# Reading an Interface: Strand Pairing and Side-Chain Choice on a Metallo-Hydrolase

The landmark of this site is a phenylalanine at the start of a target strand, its backbone free to pair with a partner. The target is an M20/M25/M40 family metallo-hydrolase from an unclassified *Streptomyces*, and the sequence may be one domain of it.

Target sequence: MTPVAAPETQPPRAEVKAAVELYLALHRAPELSGAEHATAALLADRLTALGLTVHRGLAGTPSFLAELRNGPGPTVLIRTELDALPVTEATGLPYASTVPGAMHACGHDLHAAAALGVVSVLNDY

Starting minibinder, 65 residues: MDEDERLRKLAEKLVKRKASGDDGDRPSMMFILIKNKWKKIKKSASEFIKELSEELPEIVELYRS

A model of the two together, with the target as the first chain:
Amino acid sequence: MTPVAAPETQPPRAEVKAAVELYLALHRAPELSGAEHATAALLADRLTALGLTVHRGLAGTPSFLAELRNGPGPTVLIRTELDALPVTEATGLPYASTVPGAMHACGHDLHAAAALGVVSVLNDY
Amino acid sequence: MDEDERLRKLAEKLVKRKASGDDGDRPSMMFILIKNKWKKIKKSASEFIKELSEELPEIVELYRS
């Protein structure tokens, strides 16, 4: 009989830490619909660094497609919107928007960070 | 036309069809196409999302308001 106790002091794994840091960066720098140039570039650059093939400038917009082929199996397509809302953030959070009148109030920053985090853990296989 | 080209064209079509009409506010989109062993995708994604949510509990409060 050998009980297994999870170490209570284990740090978050690197993929989780990176996703948190990405979320904070996106939340601080929201961009409105059609103007998400820096958001798209940051995400596309990160996916490129992870080894995905990235097709930018879809339909002349900041939209892009990244592809991960890491084995046989079905194809899944994840879609995430990149825009923030024209809302002044009054949360007082240490990572609050630095852009007056713009805030990720719909959570698209979290969705994007989570999606890249998932990709990073799938890329290990 | 191969599958990659077909999917890229689909993504472009979805970008063009966003919102009612051809003008107006159009959010830009990230598309991620994943071809991977499906059992690993589902389990690894679920484990990752659980771990992420444990690190960002205050995020739930932000989006509840």

That landmark is Phe64. In the starting design, the binder's only strand, residues 29 to 35, pairs with the target backbone on two sides: from Phe64 to Asn70, and from Val76 to Thr80. Binder helices 1, 2 and 3 surround this core. Every structure and every binding outcome here comes from computation, not from the bench.

Each variant below is compared with the current lead, which at first is the starting design.

## Ala19His/Asn36Ala

Ala19, late in helix 1, has no steady target contact. Asn36, in the loop after the strand, rests against the target's Asn70.

Ala19His/Asn36Ala is likely an improvement, by the model's prediction, and becomes the current lead. His19 only grazes Thr61. Ala36 stays against Asn70 and adds backbone pairing with Pro74, which may be the benefit, though the two changes are not separated.

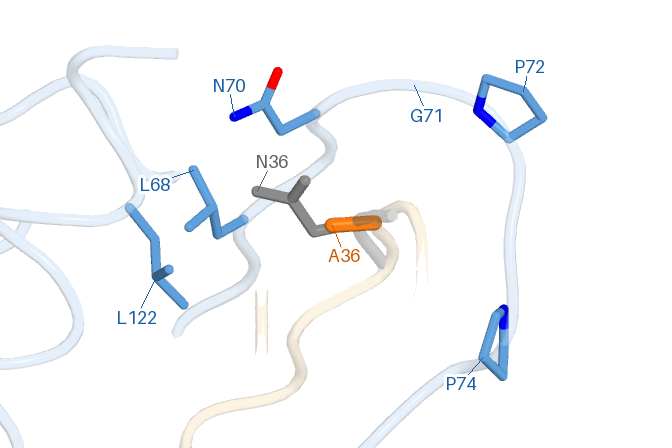
Asn36Ala near target residues Asn70, Pro72 and Pro74, with the old side chain gray, the new one orange and the target blue. Each close-up shows one of several predicted models, with close polar atoms joined by dashes; a bond that most other predictions lack is treated as absent in the text.

## Ser28Ala/Ile32Leu

Ser28, just before the strand, bonds to Glu36 through both backbone and side chain, pairs with Leu82 and touches Pro62. Ile32, mid-strand, pairs with Ile78 and touches Val119.

As a result of Ser28Ala/Ile32Leu, predicted affinity toward the target is neither gained nor lost, so the lead stands. Ala28 gives up only the side-chain hydrogen bond. Leu32 keeps its pairing and touches Leu47 and Ala115 instead of Val119. The surviving backbone bonds probably explain the tolerance.

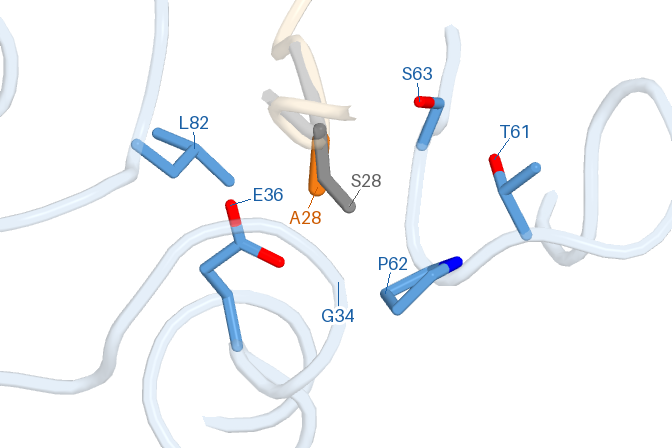
Ser28Ala beside target residues Glu36, Pro62 and Leu82.

## Ile32Phe/Leu33Ala

Ile32 is as just described. Its neighbor Leu33 touches Leu65, Thr75 and Leu77 while pairing with Ala66 and Leu68.

With Ile32Phe/Leu33Ala, this binder is predicted to bind more strongly than the current lead, and both changes are carried forward. Phe32 now touches Leu47, Ala66, Ala115, Leu116 and Val119. Ala33 keeps only its backbone pairing. Contact grows at one position and shrinks at the other, so the contacts alone do not settle the reason.

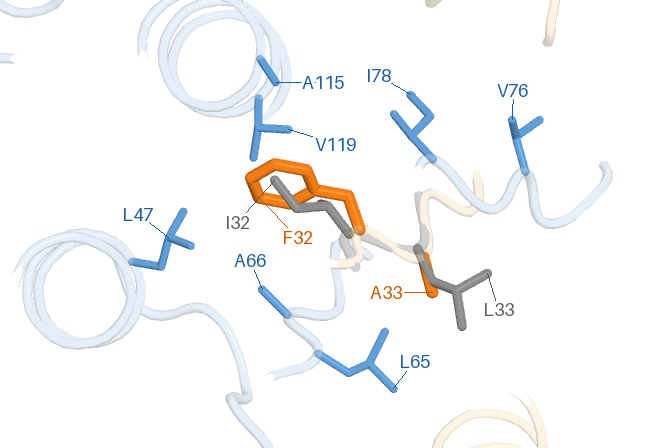
Ile32Phe and Leu33Ala among target residues Leu47, Leu65, Ala115 and Val119.

## Glu12Met/Phe31Met

Glu12, in helix 1, touches Leu58 and Ala59, and its side chain bonds to the backbone of Ala59. Phe31, in the strand, pairs with Phe64 and Ala66 and covers Leu58, Leu65, Leu77 and Arg79.

Carrying Glu12Met/Phe31Met, the binder forms a modelled interaction with the target that is weaker than that of the current lead, so neither change is kept. Met12 touches only Ala59, without the hydrogen bond. Met31 still pairs but reaches only Leu65 and Arg79. Losing a polar bond and an aromatic surface together plausibly costs affinity; the shares are unknown.

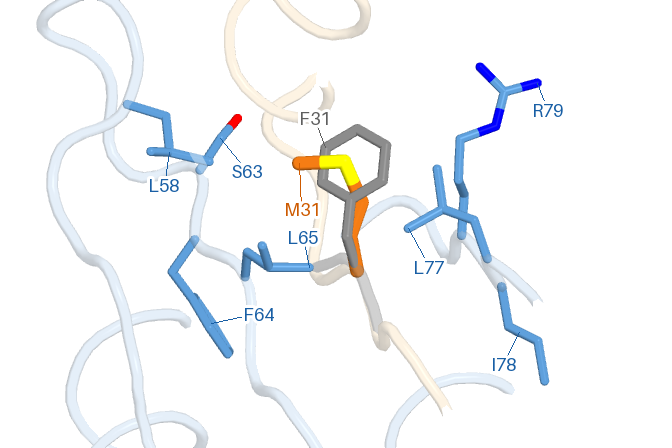
Phe31Met near target residues Leu58, Leu65, Leu77 and Arg79.

## Met29Leu/Leu56Tyr

Met29 opens the strand, pairing with Phe64, bonding to Ser63 through its backbone and touching Arg79 and Glu81. Leu56, in the loop between helices 2 and 3, touches Val20.

Met29Leu/Leu56Tyr is likely an improvement, according to the prediction, and becomes the current lead. Leu29 repeats every contact of Met29. Tyr56 touches Pro12 and Val16 as well as Val20, so its larger aromatic side chain may help, though no variant tests it alone.

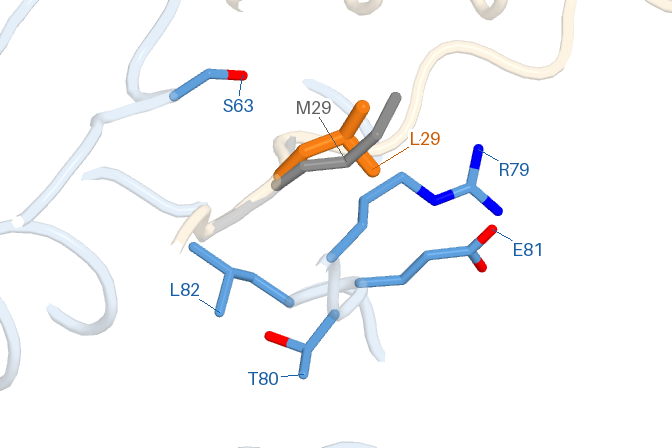
Met29Leu beside target residues Ser63, Arg79 and Glu81.

## Lys18Arg/Ile59Val

Lys18, near the end of helix 1, forms a salt bridge with Glu81 despite the like charge of nearby Arg79. Ile59, in helix 3, touches Val20, Tyr23 and Leu110.

As a result of Lys18Arg/Ile59Val, affinity toward the target is predicted to be neither gained nor lost, and the lead is unchanged. Arg18 keeps the salt bridge, as its matching charge would suggest. Val59, being smaller, holds on to Val20 alone, apparently at little cost.

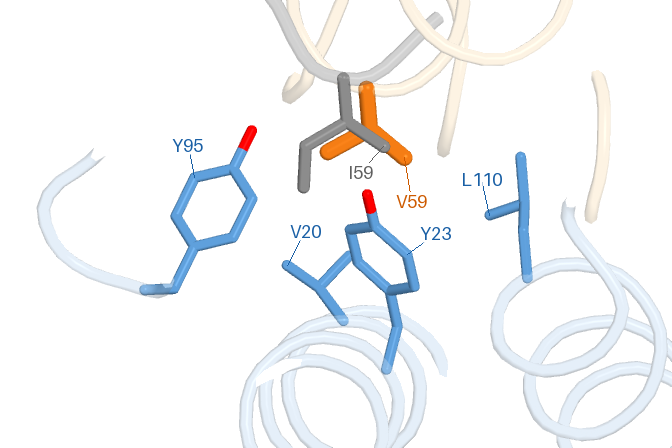
Ile59Val near target residues Val20, Tyr23 and Leu110.

## Asp4Lys/Ala33Phe

Asp4, at the start of helix 1, forms a salt bridge with Arg69 but also sits against like-charged Glu67. Ala33 contributes backbone pairing only.

With Asp4Lys/Ala33Phe, this binder is expected to bind as strongly as the current lead, which stays in place. Lys4 loses the salt bridge and makes only fleeting contact with Thr53, His55 and Glu67. Phe33 still pairs and now covers Leu65, Thr75 and Leu77. The new apolar contact may offset the lost charge pair.

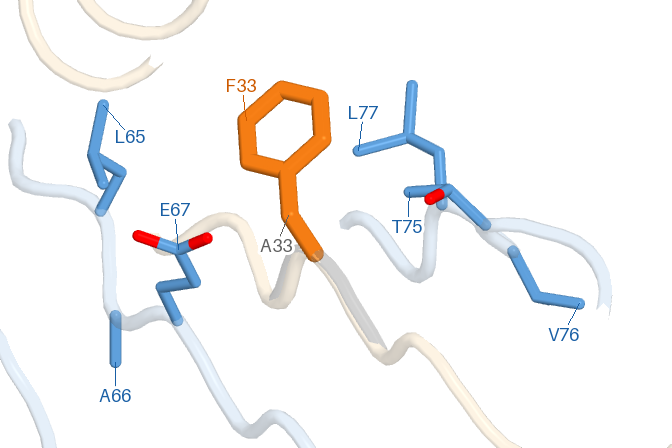
Ala33Phe against target residues Leu65, Thr75 and Leu77.

## Pro27Ala/Ser44Ala

Pro27, in the loop before the strand, touches Glu81 and Asp83. Ser44, in helix 2, sits against Val121 and Leu122.

Carrying Pro27Ala/Ser44Ala, the binder forms an interaction with the target that is predicted to be stronger than that of the current lead, and it takes over as lead. Ala27 keeps only Asp83. Ala44 keeps both its neighbors and adds Tyr125, including a bond from its own backbone. Removing a polar hydroxyl beside apolar residues may help, but the changes came as a pair.

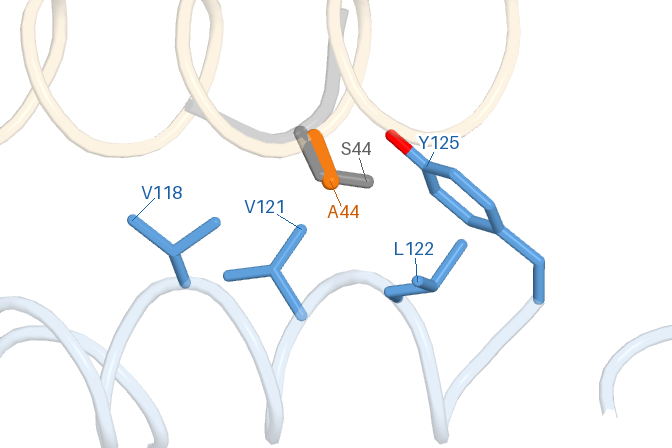
Ser44Ala near target residues Val121, Leu122 and Tyr125.

## Val15Met/Ala36His

Val15, in helix 1, touches Ala59 and Ser63. Ala36 touches Asn70 and pairs with Pro74.

Val15Met/Ala36His is likely a severe setback, as modelled, and is not carried forward. Met15 actually touches more: Leu58, Ala59, Thr61 and Ser63. His36 reaches Asn70, Gly71 and Tyr125 but loses the pairing with Pro74. The bulkier side chain in this loop is a reasonable suspect, though Met15 cannot be cleared.

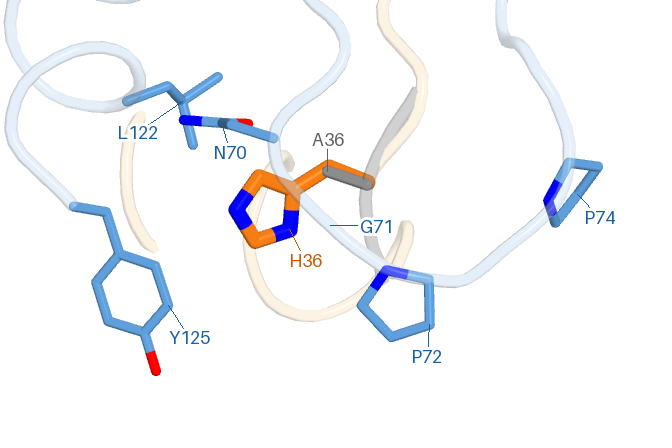
Ala36His near target residues Asn70, Gly71, Pro74 and Tyr125.

## Ser28Gly/Glu51Gly

Ser28 still bonds to Glu36 through backbone and side chain, pairs with Leu82 and touches Pro62. Glu51, in helix 2, touches Arg13 and Val16, and its side chain bonds to the backbone of Arg13.

As a result of Ser28Gly/Glu51Gly, predicted affinity toward the target is neither gained nor lost, and the lead remains. Gly28 retains both backbone bonds, which fits the tolerance there. Gly51 merely grazes Val16; the contacts do not explain why that loss goes unpunished.

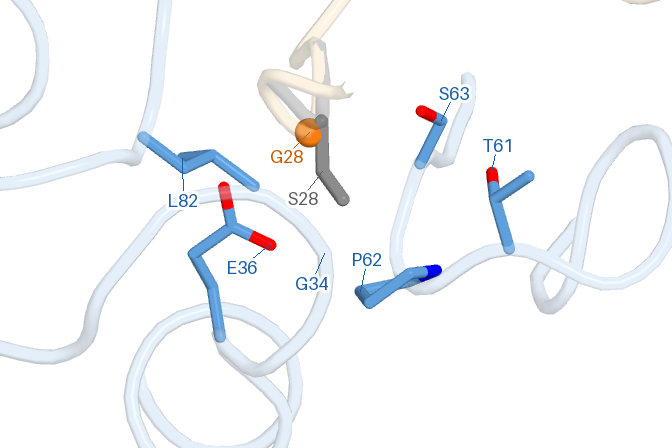
Ser28Gly beside target residues Glu36, Pro62 and Leu82.

## Lys9Val/Lys40Arg

Lys9, in helix 1, has no steady target contact. Lys40, in helix 2, hydrogen-bonds to both the side chain and the backbone of Asn70.

With Lys9Val/Lys40Arg, this binder is predicted to bind as strongly as the current lead, which is retained. Val9 still touches nothing steadily. Arg40 keeps one hydrogen bond to Asn70 and adds contact with Tyr125, a modest exchange that preserves the positive charge.

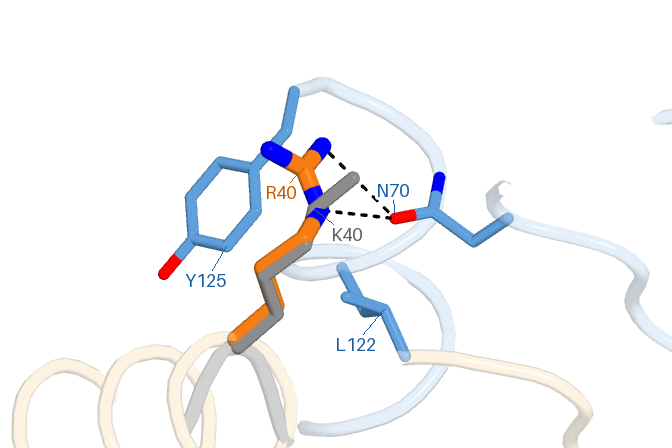
Lys40Arg near target residues Asn70 and Tyr125.

## Arg8His/Ala45Tyr

Arg8, in helix 1, touches His55. Ala45, in helix 2, touches Val118.

Carrying Arg8His/Ala45Tyr, the binder forms a modelled interaction with the target that matches that of the current lead, so the lead stays. His8 adds a hydrogen bond to His55, while nearby Asp4 loses its salt bridge with Arg69. Tyr45 still meets only Val118. One polar contact may simply be traded for another.

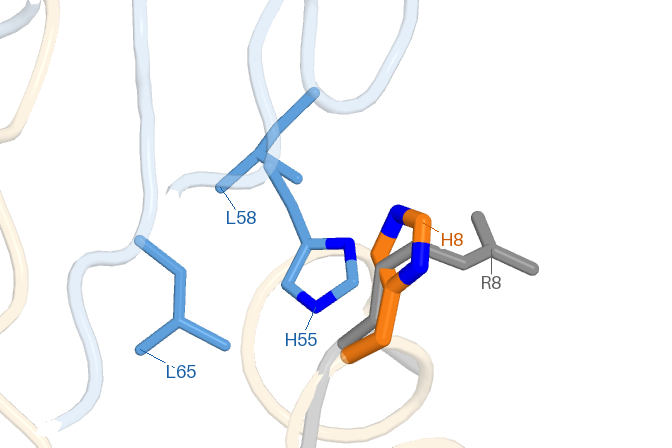
Arg8His near target residues His55, Leu58 and Leu65.

## Lys40Leu/Ile59Trp

Lys40 makes its two hydrogen bonds to Asn70. Ile59 now touches Val20 and Tyr23.

Lys40Leu/Ile59Trp is likely a wash, by prediction, and the lead is unchanged. Leu40 loses both bonds and touches Tyr125. Trp59 keeps its neighbors and adds Leu110. The added apolar contact may balance the lost polar bonds.

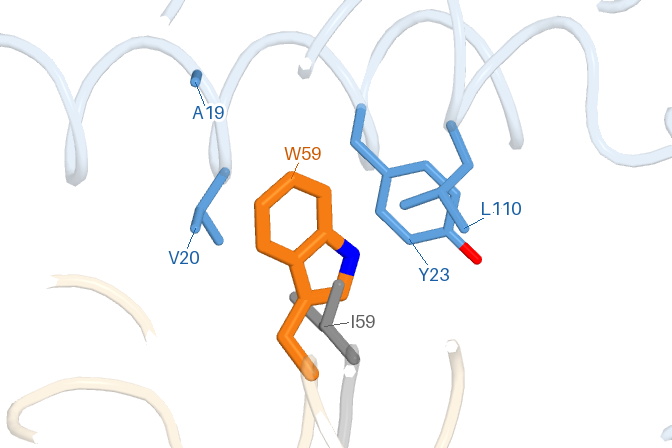
Ile59Trp near target residues Val20, Tyr23 and Leu110.

## Val15Leu/Lys37Tyr

Val15 touches Ala59 and Ser63. Lys37, in the loop before helix 2, pairs with Pro72 and touches it.

As a result of Val15Leu/Lys37Tyr, affinity toward the target is expected to be neither gained nor lost, and the lead holds. Leu15 touches Leu58, Thr61 and Ser63. Tyr37 keeps the pairing and adds Gly73. Position 15 stays apolar and the backbone bond at 37 survives, which may be enough.

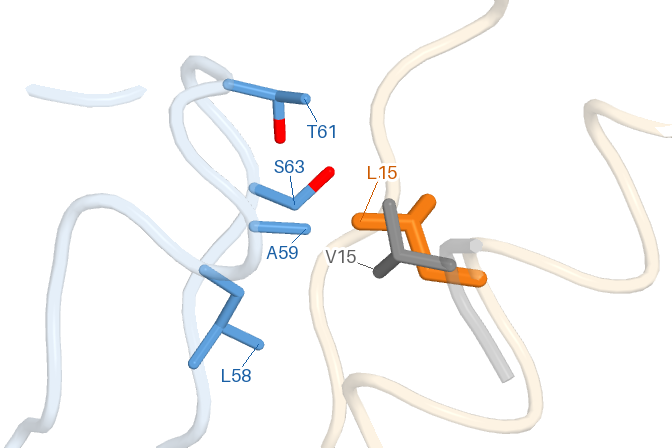
Val15Leu near target residues Leu58, Ala59, Thr61 and Ser63.

## Phe32Ile/Tyr63Ser

Phe32 pairs with Ile78 and touches Leu47, Ala66, Ala115, Leu116 and Val119. Tyr63, in helix 3, touches Leu110 and His111.

With Phe32Ile/Tyr63Ser, this binder is predicted to bind as strongly as the current lead, which is kept. Ile32 retains the pairing and contact with Leu47, Ala115 and Val119. Ser63 only brushes Leu110. Isoleucine is still apolar, which probably suffices among these neighbors.

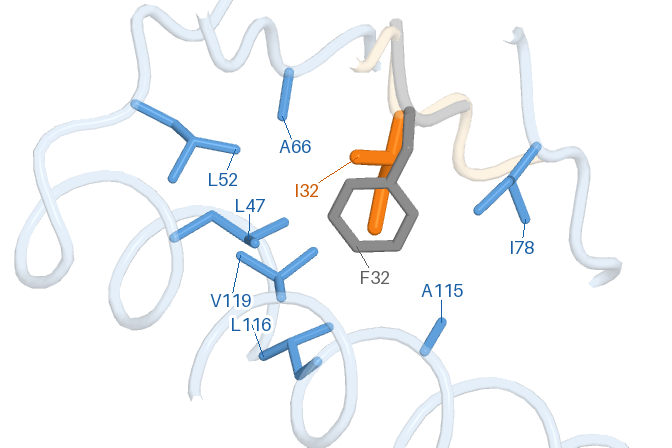
Phe32Ile among target residues Leu47, Ala66, Ala115, Leu116 and Val119.

## Ala33Ile/Leu52Val

Ala33 offers only its pairing with Ala66 and Leu68. Leu52, in helix 2, touches Val16.

Carrying Ala33Ile/Leu52Val, the binder forms an interaction with the target that is predicted to be weaker than that of the current lead, and neither change is kept. Ile33 still pairs but now sits against Leu65 and Glu67. Val52 hardly meets Val16. An apolar side chain beside charged Glu67 may be a poor match, but the smaller Val52 could also contribute.

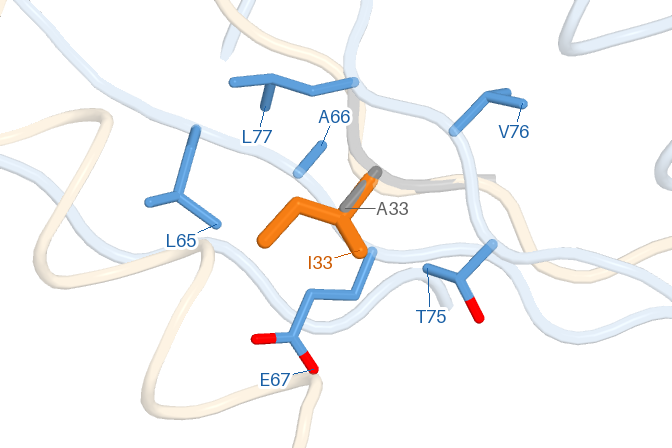
Ala33Ile near target residues Leu65, Glu67 and Leu77.

## The final design

The overall best is the lead set by Pro27Ala/Ser44Ala. It also carries Ala19His, Met29Leu, Ile32Phe, Leu33Ala, Asn36Ala and Leu56Tyr, and is predicted to bind far more strongly than the starting design.

Final design: MDEDERLRKLAEKLVKRKHSGDDGDRASLMFFAIKAKWKKIKKAASEFIKELSEEYPEIVELYRS

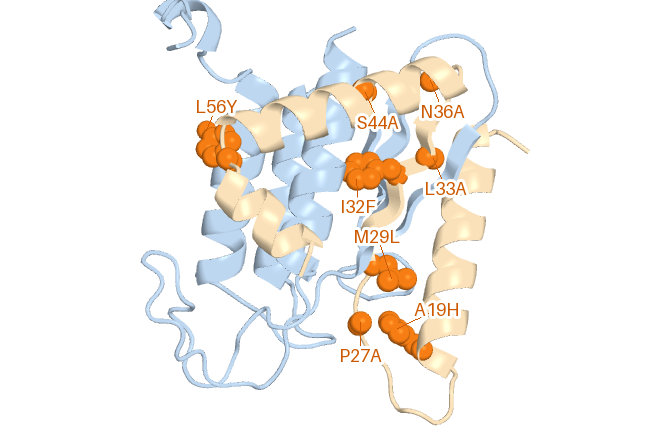
The whole final complex, with the target pale blue, the binder pale orange and the side chains that differ from the start shown as orange spheres.

## What this target wants from a binder

The predictions favor a binder strand that pairs on both sides, with Phe64 to Asn70 and with Val76 to Thr80. Position 31 appears to suit an aromatic side chain over Leu58, Leu65 and Leu77, although its only test also altered Glu12. Position 32 needs to be apolar, and isoleucine, leucine and phenylalanine are all plausible there. At 33, alanine serves well and phenylalanine is tolerated; isoleucine is doubtful.

In the flanking loops, backbone bonds seem to matter most. Position 28 accepts serine, alanine or glycine while its bonds to Glu36 and Leu82 persist. Position 36 favors small alanine, and histidine is best avoided, with the caveat that Met15 accompanied it.

On the helices, a positive charge at 18 suits Glu81, and Glu12 suits the backbone of Ala59. Alanine at 44 and tyrosine at 56 belong to improved pairs, so their individual worth remains open. Positions 40 and 59 are forgiving, which leaves them free for other design needs.